A phenylalanine on one helix of the target, a translation initiation inhibitor, formed part of a hydrophobic patch bordered by arginines and glutamates. The design reviewed here was a 91-residue minibinder that laid its β-strands across that patch. All structures and binding effects below were computed, and none should be taken as an experimental measurement.

Target sequence: MGDQRSSSRASVATDDAPAALGPYSQAIVAGGFVFVSGTPGIDPHTGEVADGIEAQTEQALRNISAILEAAGASLVDLVKTTIFYADVKDFAKLNEVYSRFMPEPAPARSAPANVALPRGLLVSIEAIAHLPT

Starting binder: RRVRTDDDPDVRDAEAQIKKSGDYLFVFLRAQIRDANDGEWRWQRVAAIVKNVFKSDDDPMDIPVKVHYRLAGSDALKAKTVTLKGVRLNQ

Modelled complex:
Amino acid sequence: MGDQRSSSRASVATDDAPAALGPYSQAIVAGGFVFVSGTPGIDPHTGEVADGIEAQTEQALRNISAILEAAGASLVDLVKTTIFYADVKDFAKLNEVYSRFMPEPAPARSAPANVALPRGLLVSIEAIAHLPT
Amino acid sequence: RRVRTDDDPDVRDAEAQIKKSGDYLFVFLRAQIRDANDGEWRWQRVAAIVKNVFKSDDDPMDIPVKVHYRLAGSDALKAKTVTLKGVRLNQ
Repeated sequence: MGDQRSSSRASVATDDAPAALGPYSQAIVAGGFVFVSGTPGIDPHTGEVADGIEAQTEQALRNISAILEAAGASLVDLVKTTIFYADVKDFAKLNEVYSRFMPEPAPARSAPANVALPRGLLVSIEAIAHLPT
Repeated sequence: RRVRTDDDPDVRDAEAQIKKSGDYLFVFLRAQIRDANDGEWRWQRVAAIVKNVFKSDDDPMDIPVKVHYRLAGSDALKAKTVTLKGVRLNQ
């Protein structure tokens, strides 16, 4: 009766990314994919929100990189990102930083702007990666 | 760009691109790693972010990069550290 795929679904946790402070995981591995929760630009060791959109974007991507590494993947394995950001006027600055961390070819992307984020956050990024084969 | 690596007999043909971003290096690496289950060489790729601790772009540095991969026919996740030897950041 048991489904083998259901028993192989696994959570990912690392101290090198912001802790999950609610009913979610930093990421879930299932079916050869890694599904990474919306990840903010918070320093995982100090708990401080990075100052400004550029620093928050860099920190968010570093946090995603750490979560992917804990799952056995890396930014080269990204297939999708979704970038939630608070102020549409920040797009050019956000995009410039984002472009530095993207593999070739870059993942598919959605970038919804003017999203209300808690705690003064300017950006939150979720991601999907395909595990190395 | 072809890079020298540590003397691991199960790693060959490493190529890397390295970009500075603030105090960090973004390292794209690909290399062939020999699969312990079937002995076949397979291309593996990684993008790593490492802190830039060297004082000069002209000074060589070694960059350890952890590569994750799965063995043939297995769910086993393996990791191997590939150390890029004597990398210079100058353009």

That target residue, Phe101, was contacted by binder residues Ser21 on strand 1, Phe26 on strand 2 and Ile49 on strand 3. The patch continued through target Leu75, Val76, Met102 and Pro103. Every substitution was made in the binder, and each mutant was compared with its parent, the best design up to that point.

## Mutant 1: S21E/R45V

Binder Ser21 hydrogen-bonded to target Arg100 and touched Phe101, while Arg45 on strand 3 rested against target Val76. The S21E/R45V mutant scored far below the starting design. It could not be placed reliably on the target, so no contacts explained the loss or singled out either substitution.

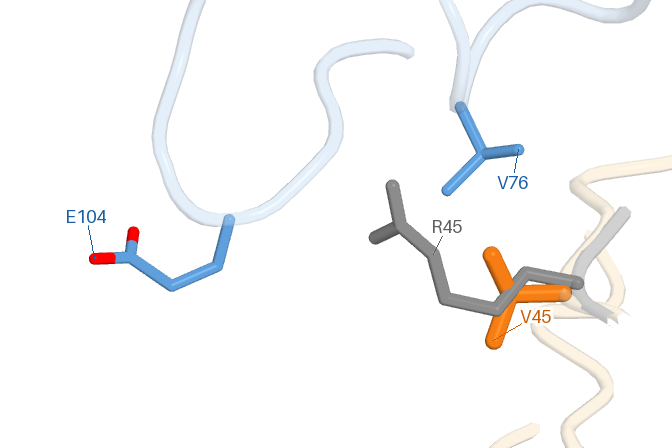
R45V near target Val76 and Glu104, with the mutant laid onto the parent's pose; the old side chain is gray, the new one orange and target residues blue. Here and below, any dashes link polar atoms that lie close in one sampled model; the description keeps to bonds found in a majority of the models.

## Mutant 2: F26R/F28L

F26R/F28L replaced two rings on strand 2: Phe26, which met target Leu75 and Phe101, and Phe28, which covered target Val76, Met102 and Pro103. Predicted binding was weaker, and no dependable pose emerged. A charge facing the hydrophobic patch, the loss of aromatic packing, or both may have been responsible.

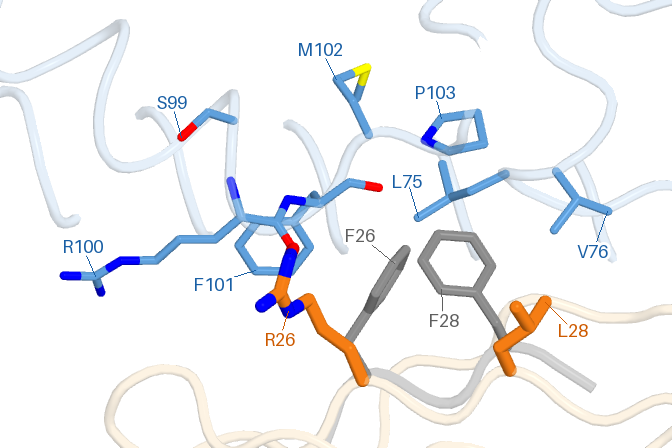
F26R/F28L with target Leu75, Val76 and Ser99 through Pro103.

## Mutant 3: F26V/H68R

In F26V/H68R, the ring against target Leu75 and Phe101 became valine, and His68, which touched target Gly72 from strand 4, became arginine. This mutant scored far above the starting design and became the parent.

Binder Val26 kept the contact with target Phe101, and Arg68 formed a salt bridge with target Glu69. Binder Lys19 gained a hydrogen bond to the target backbone at Ser99 and, together with Ser21, packed against target Arg100, although binder Ala47 lost target Val76. The smaller residue at 26 may have let strand 1 settle closer while the arginine added charge complementarity, but this pair did not separate their contributions.

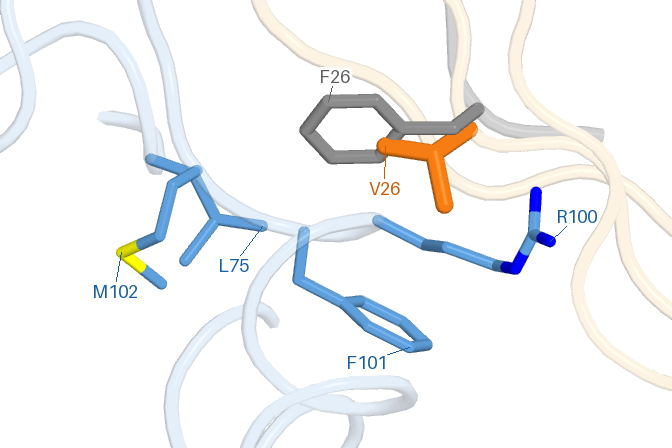
F26V with target Leu75, Arg100, Phe101 and Met102.

## Mutant 4: K19T/Y24L

K19T/Y24L altered two hydrogen-bonding residues: Lys19 on strand 1 reached the target backbone at Ser99 and Met102, and Tyr24 on strand 2 bonded to and lay against target Arg62. The pair was computed to be strongly unfavorable.

All of those hydrogen bonds disappeared. Binder Thr19 merely touched target Arg100, while Leu24 met target Glu58, Arg62 and Phe101. New polar contacts elsewhere, with target Glu58 and Asp77, apparently did not compensate, though the cost could not be assigned to one position.

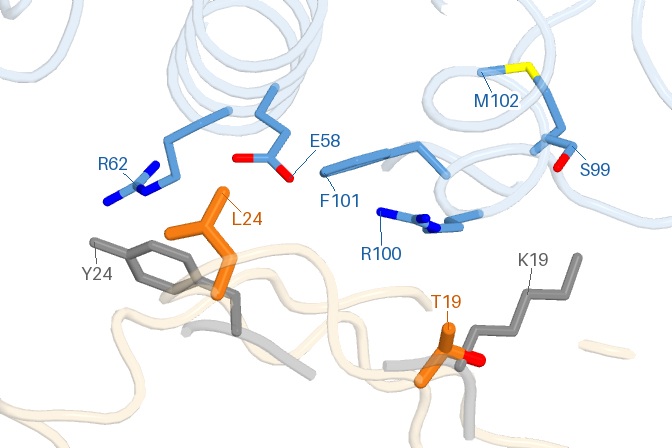
K19T/Y24L with target Glu58, Arg62 and Ser99 through Met102.

## Mutant 5: F54S

Phe54 sat in a binder loop and had no consistent contact with the target. With F54S, predicted binding was much weaker. Ser54 also stayed off the target, but the pose shifted, and binder Ala47 lost its contacts with target Ser74 and Leu75. Direct contacts at 54 offered no explanation; the ring may have supported the binder's own fold.

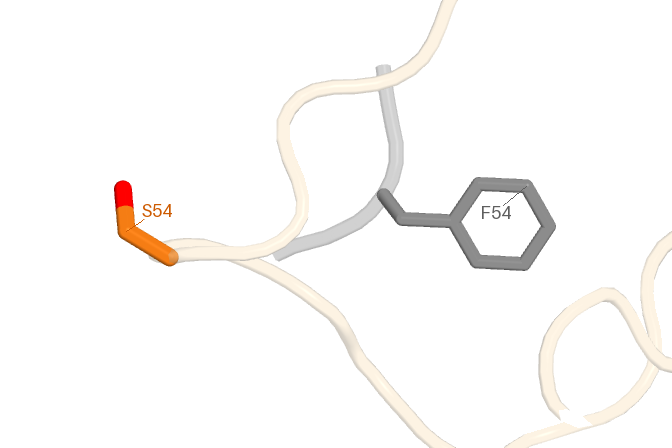
F54S, with the parent binder laid onto the new pose and no target residue close enough to draw.

## Mutant 6: V46G

V46G removed a strand 3 side chain that only grazed target Ser74 and Val76. The substitution was expected to enhance affinity and was carried forward, making the parent F26V/V46G/H68R.

Gly46 itself remained marginal, but its surroundings rearranged. Binder Phe28 and Ile49 reached target Leu75, and binder Arg45 hydrogen-bonded to the backbone of target Val76. In exchange, binder Ala47 gave up its bond to target Ser74 and its packing against Leu75, and Ile49 left target Ser65. Removing a β-branched side chain perhaps let the strand fit the patch differently.

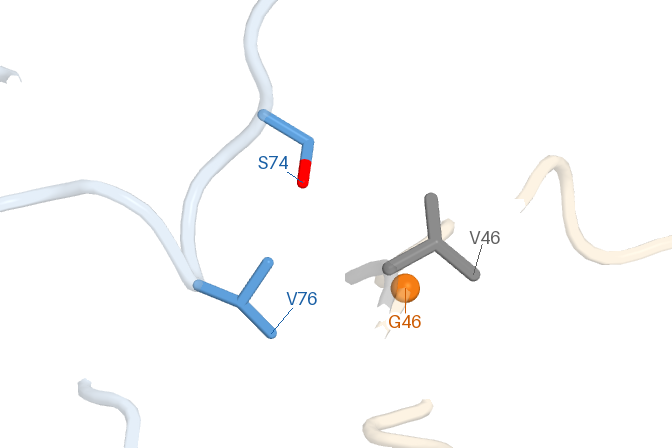
V46G with target Ser74 and Val76.

## Mutant 7: V26K

Binder Val26 now lay against target Arg100 and Phe101. Its substitution, V26K, scored far below the parent. Lysine touched the same two residues, but binder Lys19 lost its bond to target Ser99, and Ser21 drew away from target Phe101. A long, positive side chain probably suited neither the hydrophobic ring nor the neighboring arginine.

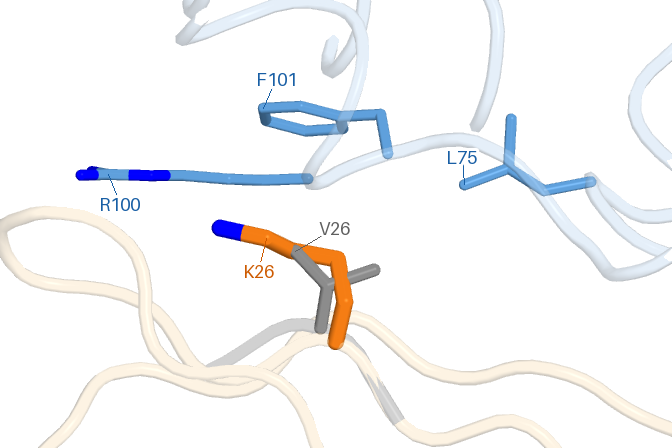
V26K with target Leu75, Arg100 and Phe101.

## Mutant 8: T5V/R68F

T5V/R68F changed Thr5, a loop residue without lasting target contact, and Arg68, which paired with target Glu69, touched Gly72 and Ala73, and bonded to the Ala73 backbone. Predicted binding was essentially unchanged. Binder Phe68 packed against the same target residues, and Val5 stayed clear. Packing may have made up for the lost polar interactions.

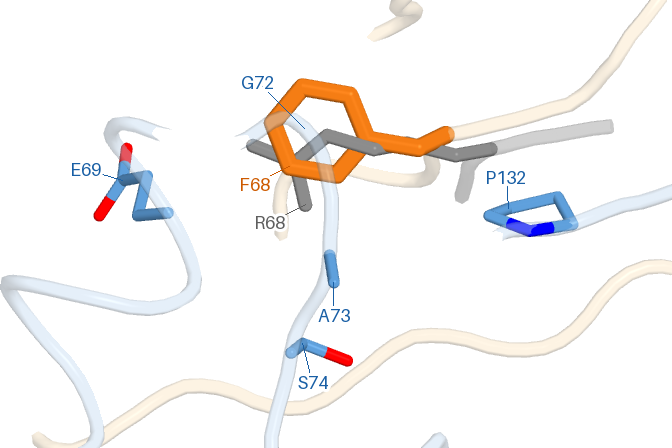
R68F with target Glu69, Gly72, Ala73, Ser74 and Pro132.

## Mutant 9: K20Q/D23H

Lys20 on binder strand 1 only brushed target Arg100, and Asp23 in the following loop did the same with target Glu58. K20Q/D23H scored about level with the parent. Both new residues were equally peripheral, which probably explained why removing the two charges mattered so little.

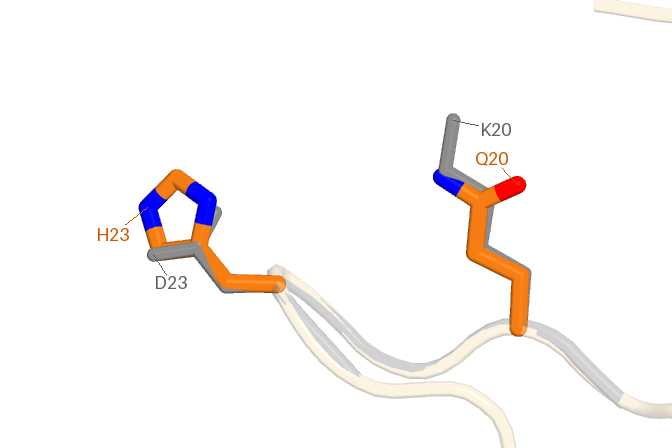
K20Q/D23H, with no target residue near enough to draw.

## Mutant 10: I49V

I49V trimmed one carbon from the strand 3 residue that contacted target Arg62, Leu75 and Phe101. The computed effect was neutral. Valine kept target Arg62 and Phe101 but lost Leu75, which binder Ala47 picked up, possibly offsetting the change.

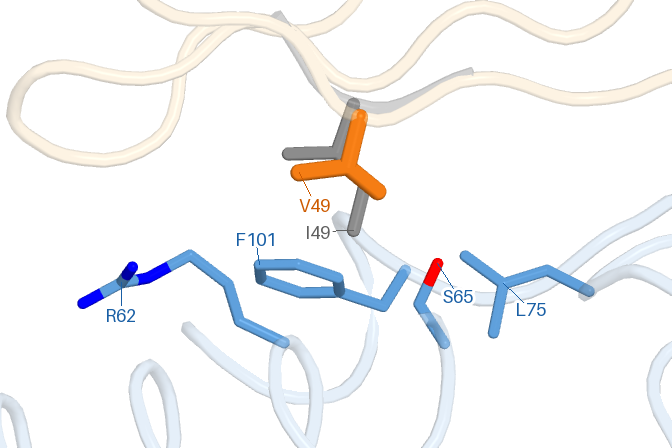
I49V with target Arg62, Ser65, Leu75 and Phe101.

## Mutant 11: R45L

Binder Arg45 both leaned on target Val76 and hydrogen-bonded to its backbone. R45L was expected to leave affinity about where it was. Leucine preserved the packing without the bond, suggesting that a nonpolar contact was enough here.

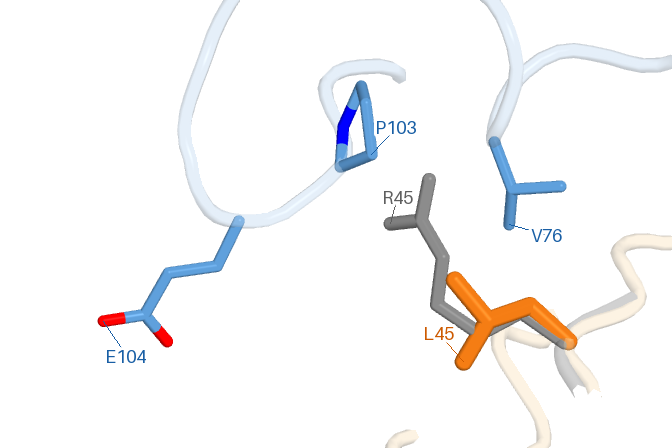
R45L with target Val76, Pro103 and Glu104.

## Mutant 12: R68N

R68N shortened and neutralized the binder side chain that spanned target Glu69, Gly72 and Ala73. The mutant scored much like the parent. Asparagine touched target Gly72 and bonded to its backbone. As a single substitution, it gave good evidence that the salt bridge was dispensable in the model.

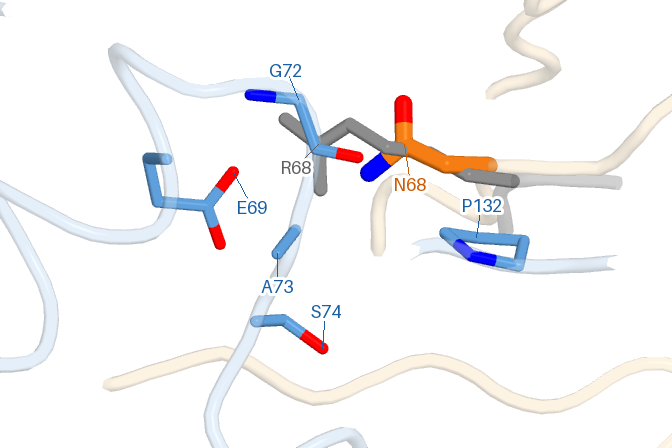
R68N with target Glu69, Gly72, Ala73, Ser74 and Pro132.

## Mutant 13: S21I

Binder Ser21 hydrogen-bonded to target Arg100 and sat against both it and Phe101. S21I made no clear difference to predicted binding. Isoleucine extended the packing to target Glu58 and Val97, while the backbone of binder Lys20 took up a bond to target Arg100, in what seemed an even trade.

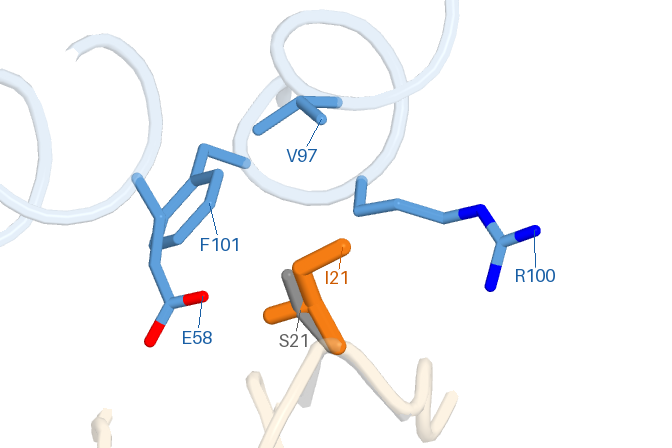
S21I with target Glu58, Val97, Arg100 and Phe101.

## Mutant 14: D23Q

D23Q removed a negative charge from the binder loop at the fringe of target Glu58. It was computed to be neither favorable nor unfavorable. Gln23 made no persistent contact, and any repulsion between the two original acids had probably been small.

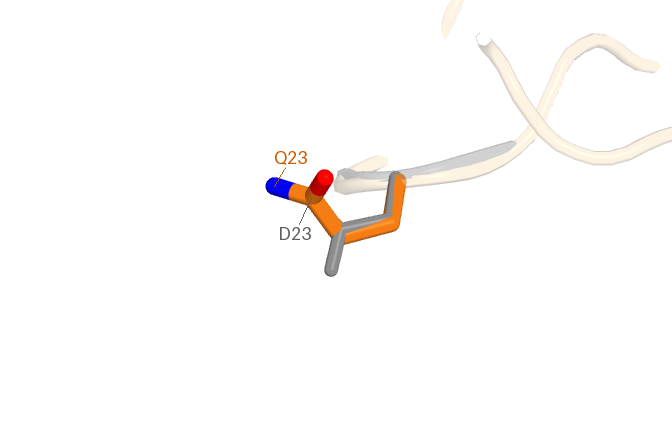
D23Q, with no target residue within drawing range.

## Mutant 15: A48D/R68H

A48D/R68H put an acid at Ala48, a strand 3 residue with no stable target contact, and restored histidine where Arg68 engaged target Glu69, Gly72 and Ala73. Predicted binding stayed about the same.

Binder His68 hydrogen-bonded to target Glu69 and touched all three residues, while Asp48 brought a like charge near that glutamate. Opposing effects could have cancelled. Still, the tolerance of histidine hinted that F26V had supplied much of the gain in mutant 3.

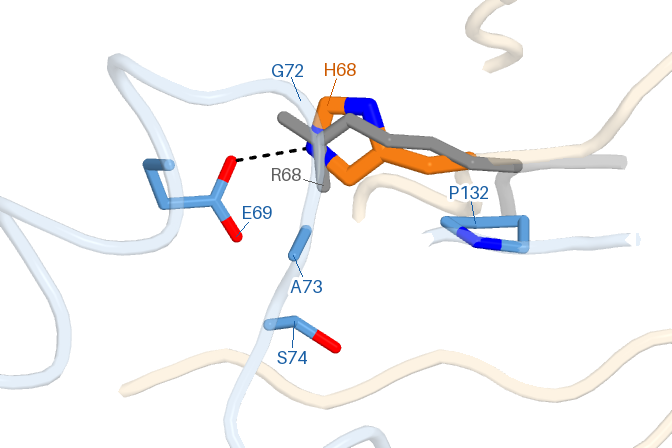
R68H with target Glu69, Gly72, Ala73, Ser74 and Pro132.

## Mutant 16: G46Y/A47P

Binder Gly46 and Ala47 made only glancing contact around target Ser74 and Val76. G46Y/A47P was expected to reduce affinity sharply.

Tyr46 hydrogen-bonded to target Glu69, and Pro47 packed along target Ser74, Leu75 and Val76. However, binder Lys19 lost its bonds to the target backbone, and Phe28 lost target Leu75. Proline lacks a backbone NH and fits β-strands poorly, so it, the bulky tyrosine or both may have disturbed how the sheet sat.

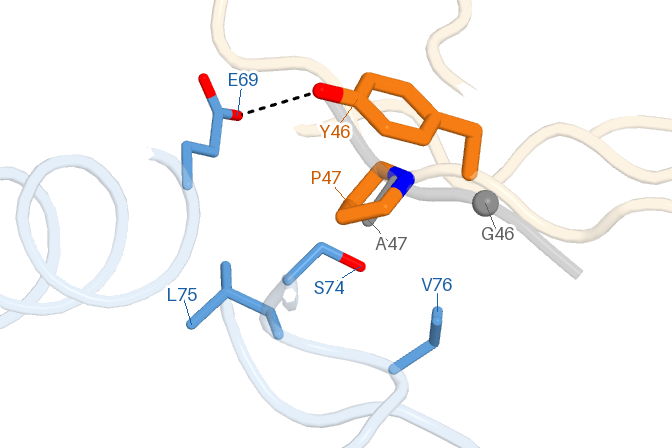
G46Y/A47P with target Glu69, Ser74, Leu75 and Val76.

## Mutant 17: V26A/F28Y

V26A/F28Y shrank the binder residue against target Arg100 and Phe101 and added a hydroxyl to Phe28, which contacted target Leu75, Val76, Phe101, Met102 and Pro103. The mutant scored below the parent.

Ala26 retained only target Phe101. Tyr28 bonded to the target backbone at Phe101 and Met102 but lost Leu75. Thinner packing or the cost of burying a hydroxyl may have outweighed the new bonds.

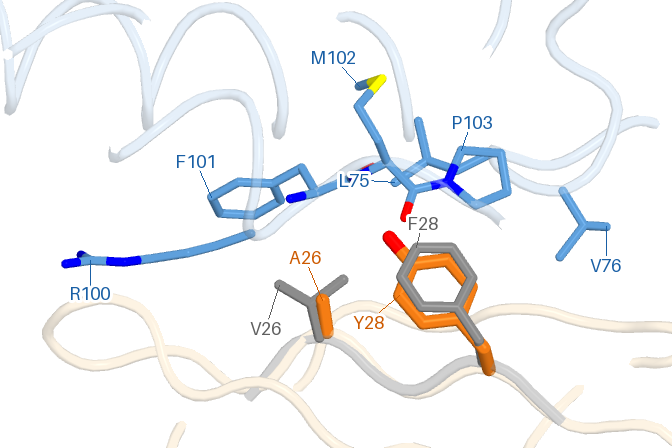
V26A/F28Y with target Leu75, Val76 and Arg100 through Pro103.

## Mutant 18: F28G/R68V

F28G/R68V took away the binder ring spanning the hydrophobic patch and placed valine where Arg68 had met target Glu69, Gly72 and Ala73. Predicted binding was far weaker, and the binder's placement became uncertain. Since position 68 had accepted several other residues, loss of the ring was the likelier cause, although F28G was not tested alone.

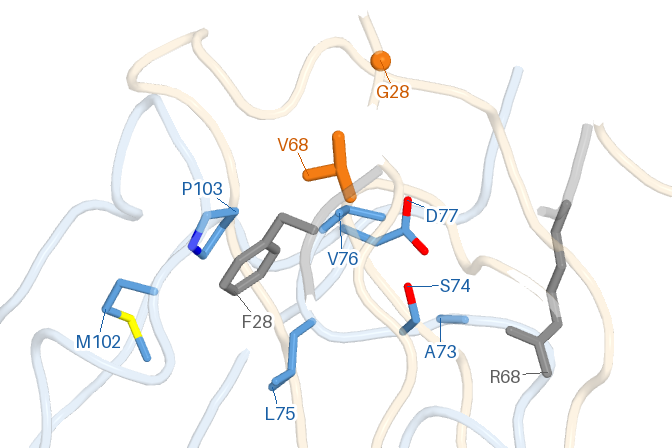
F28G/R68V laid onto the parent's pose, with target Ala73 through Asp77, Met102 and Pro103.

## Mutant 19: G46S

G46S added a small side chain where binder Gly46 skimmed target Ser74 and Val76. It scored on a par with the parent. Serine hardly engaged the target either. Binder Ala47 regained target Ser74 and Leu75, while binder Phe28 lost that leucine and Arg68 lost its salt bridge. Small size, more than a property unique to glycine, seemed to suit position 46.

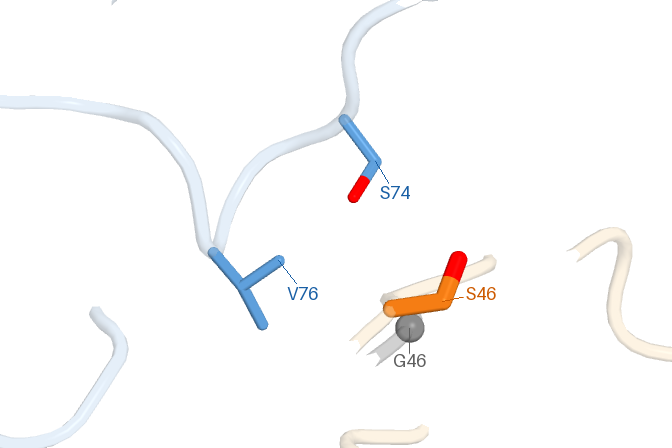
G46S with target Ser74 and Val76.

## The final design and the target's preferences

The best design overall was mutant 6, which carried F26V/V46G/H68R. It scored far above the starting design, and its interface was predicted with confidence.

Final binder: RRVRTDDDPDVRDAEAQIKKSGDYLVVFLRAQIRDANDGEWRWQRGAAIVKNVFKSDDDPMDIPVKVRYRLAGSDALKAKTVTLKGVRLNQ

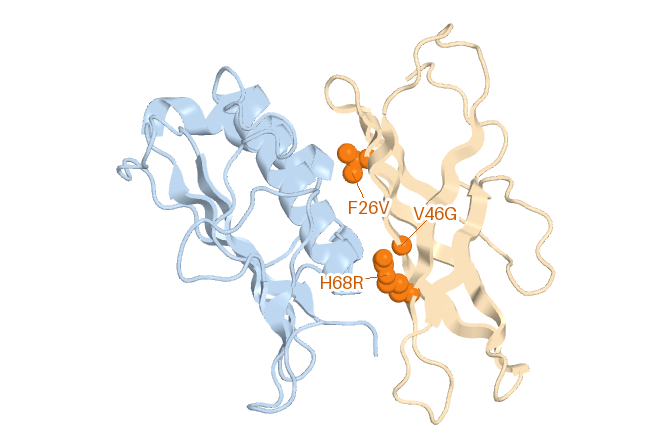
The whole final complex, with the target pale blue, the binder pale orange and the side chains that differ from the start as orange spheres.

The predictions favored a hydrophobic center with carefully matched side-chain sizes. Binder Phe28 spread across target Leu75, Val76 and Phe101 through Pro103, a compact valine at 26 met target Arg100 and Phe101, and either isoleucine or valine at 49 covered target Arg62 and Phe101. Around this center they favored keeping binder Lys19, which reached the target backbone at Ser99 and Met102, and Tyr24, which bonded to target Arg62, although those two were only changed together. Glycine or serine at binder position 46 and phenylalanine at 54 were preferred despite little or no direct contact.

The rim was more permissive. Binder position 68, facing target Glu69 and the Gly72 loop, accepted arginine, asparagine and, in paired substitutions, histidine or phenylalanine. Position 45 took arginine or leucine, 21 took serine or isoleucine, and the changes at 20 and 23 had little computed effect. Binder Arg70 and Leu77 contacted target Pro132 but were never varied.

The predictions argued most directly against lysine at binder position 26 and serine at 54. Paired substitutions also cautioned against replacing Phe28, combining a bulky residue at 46 with proline at 47, and combining glutamate at 21 with valine at 45. Extra hydrogen bonds alone were a poor guide, since several mutants gained them and still had weaker predicted binding.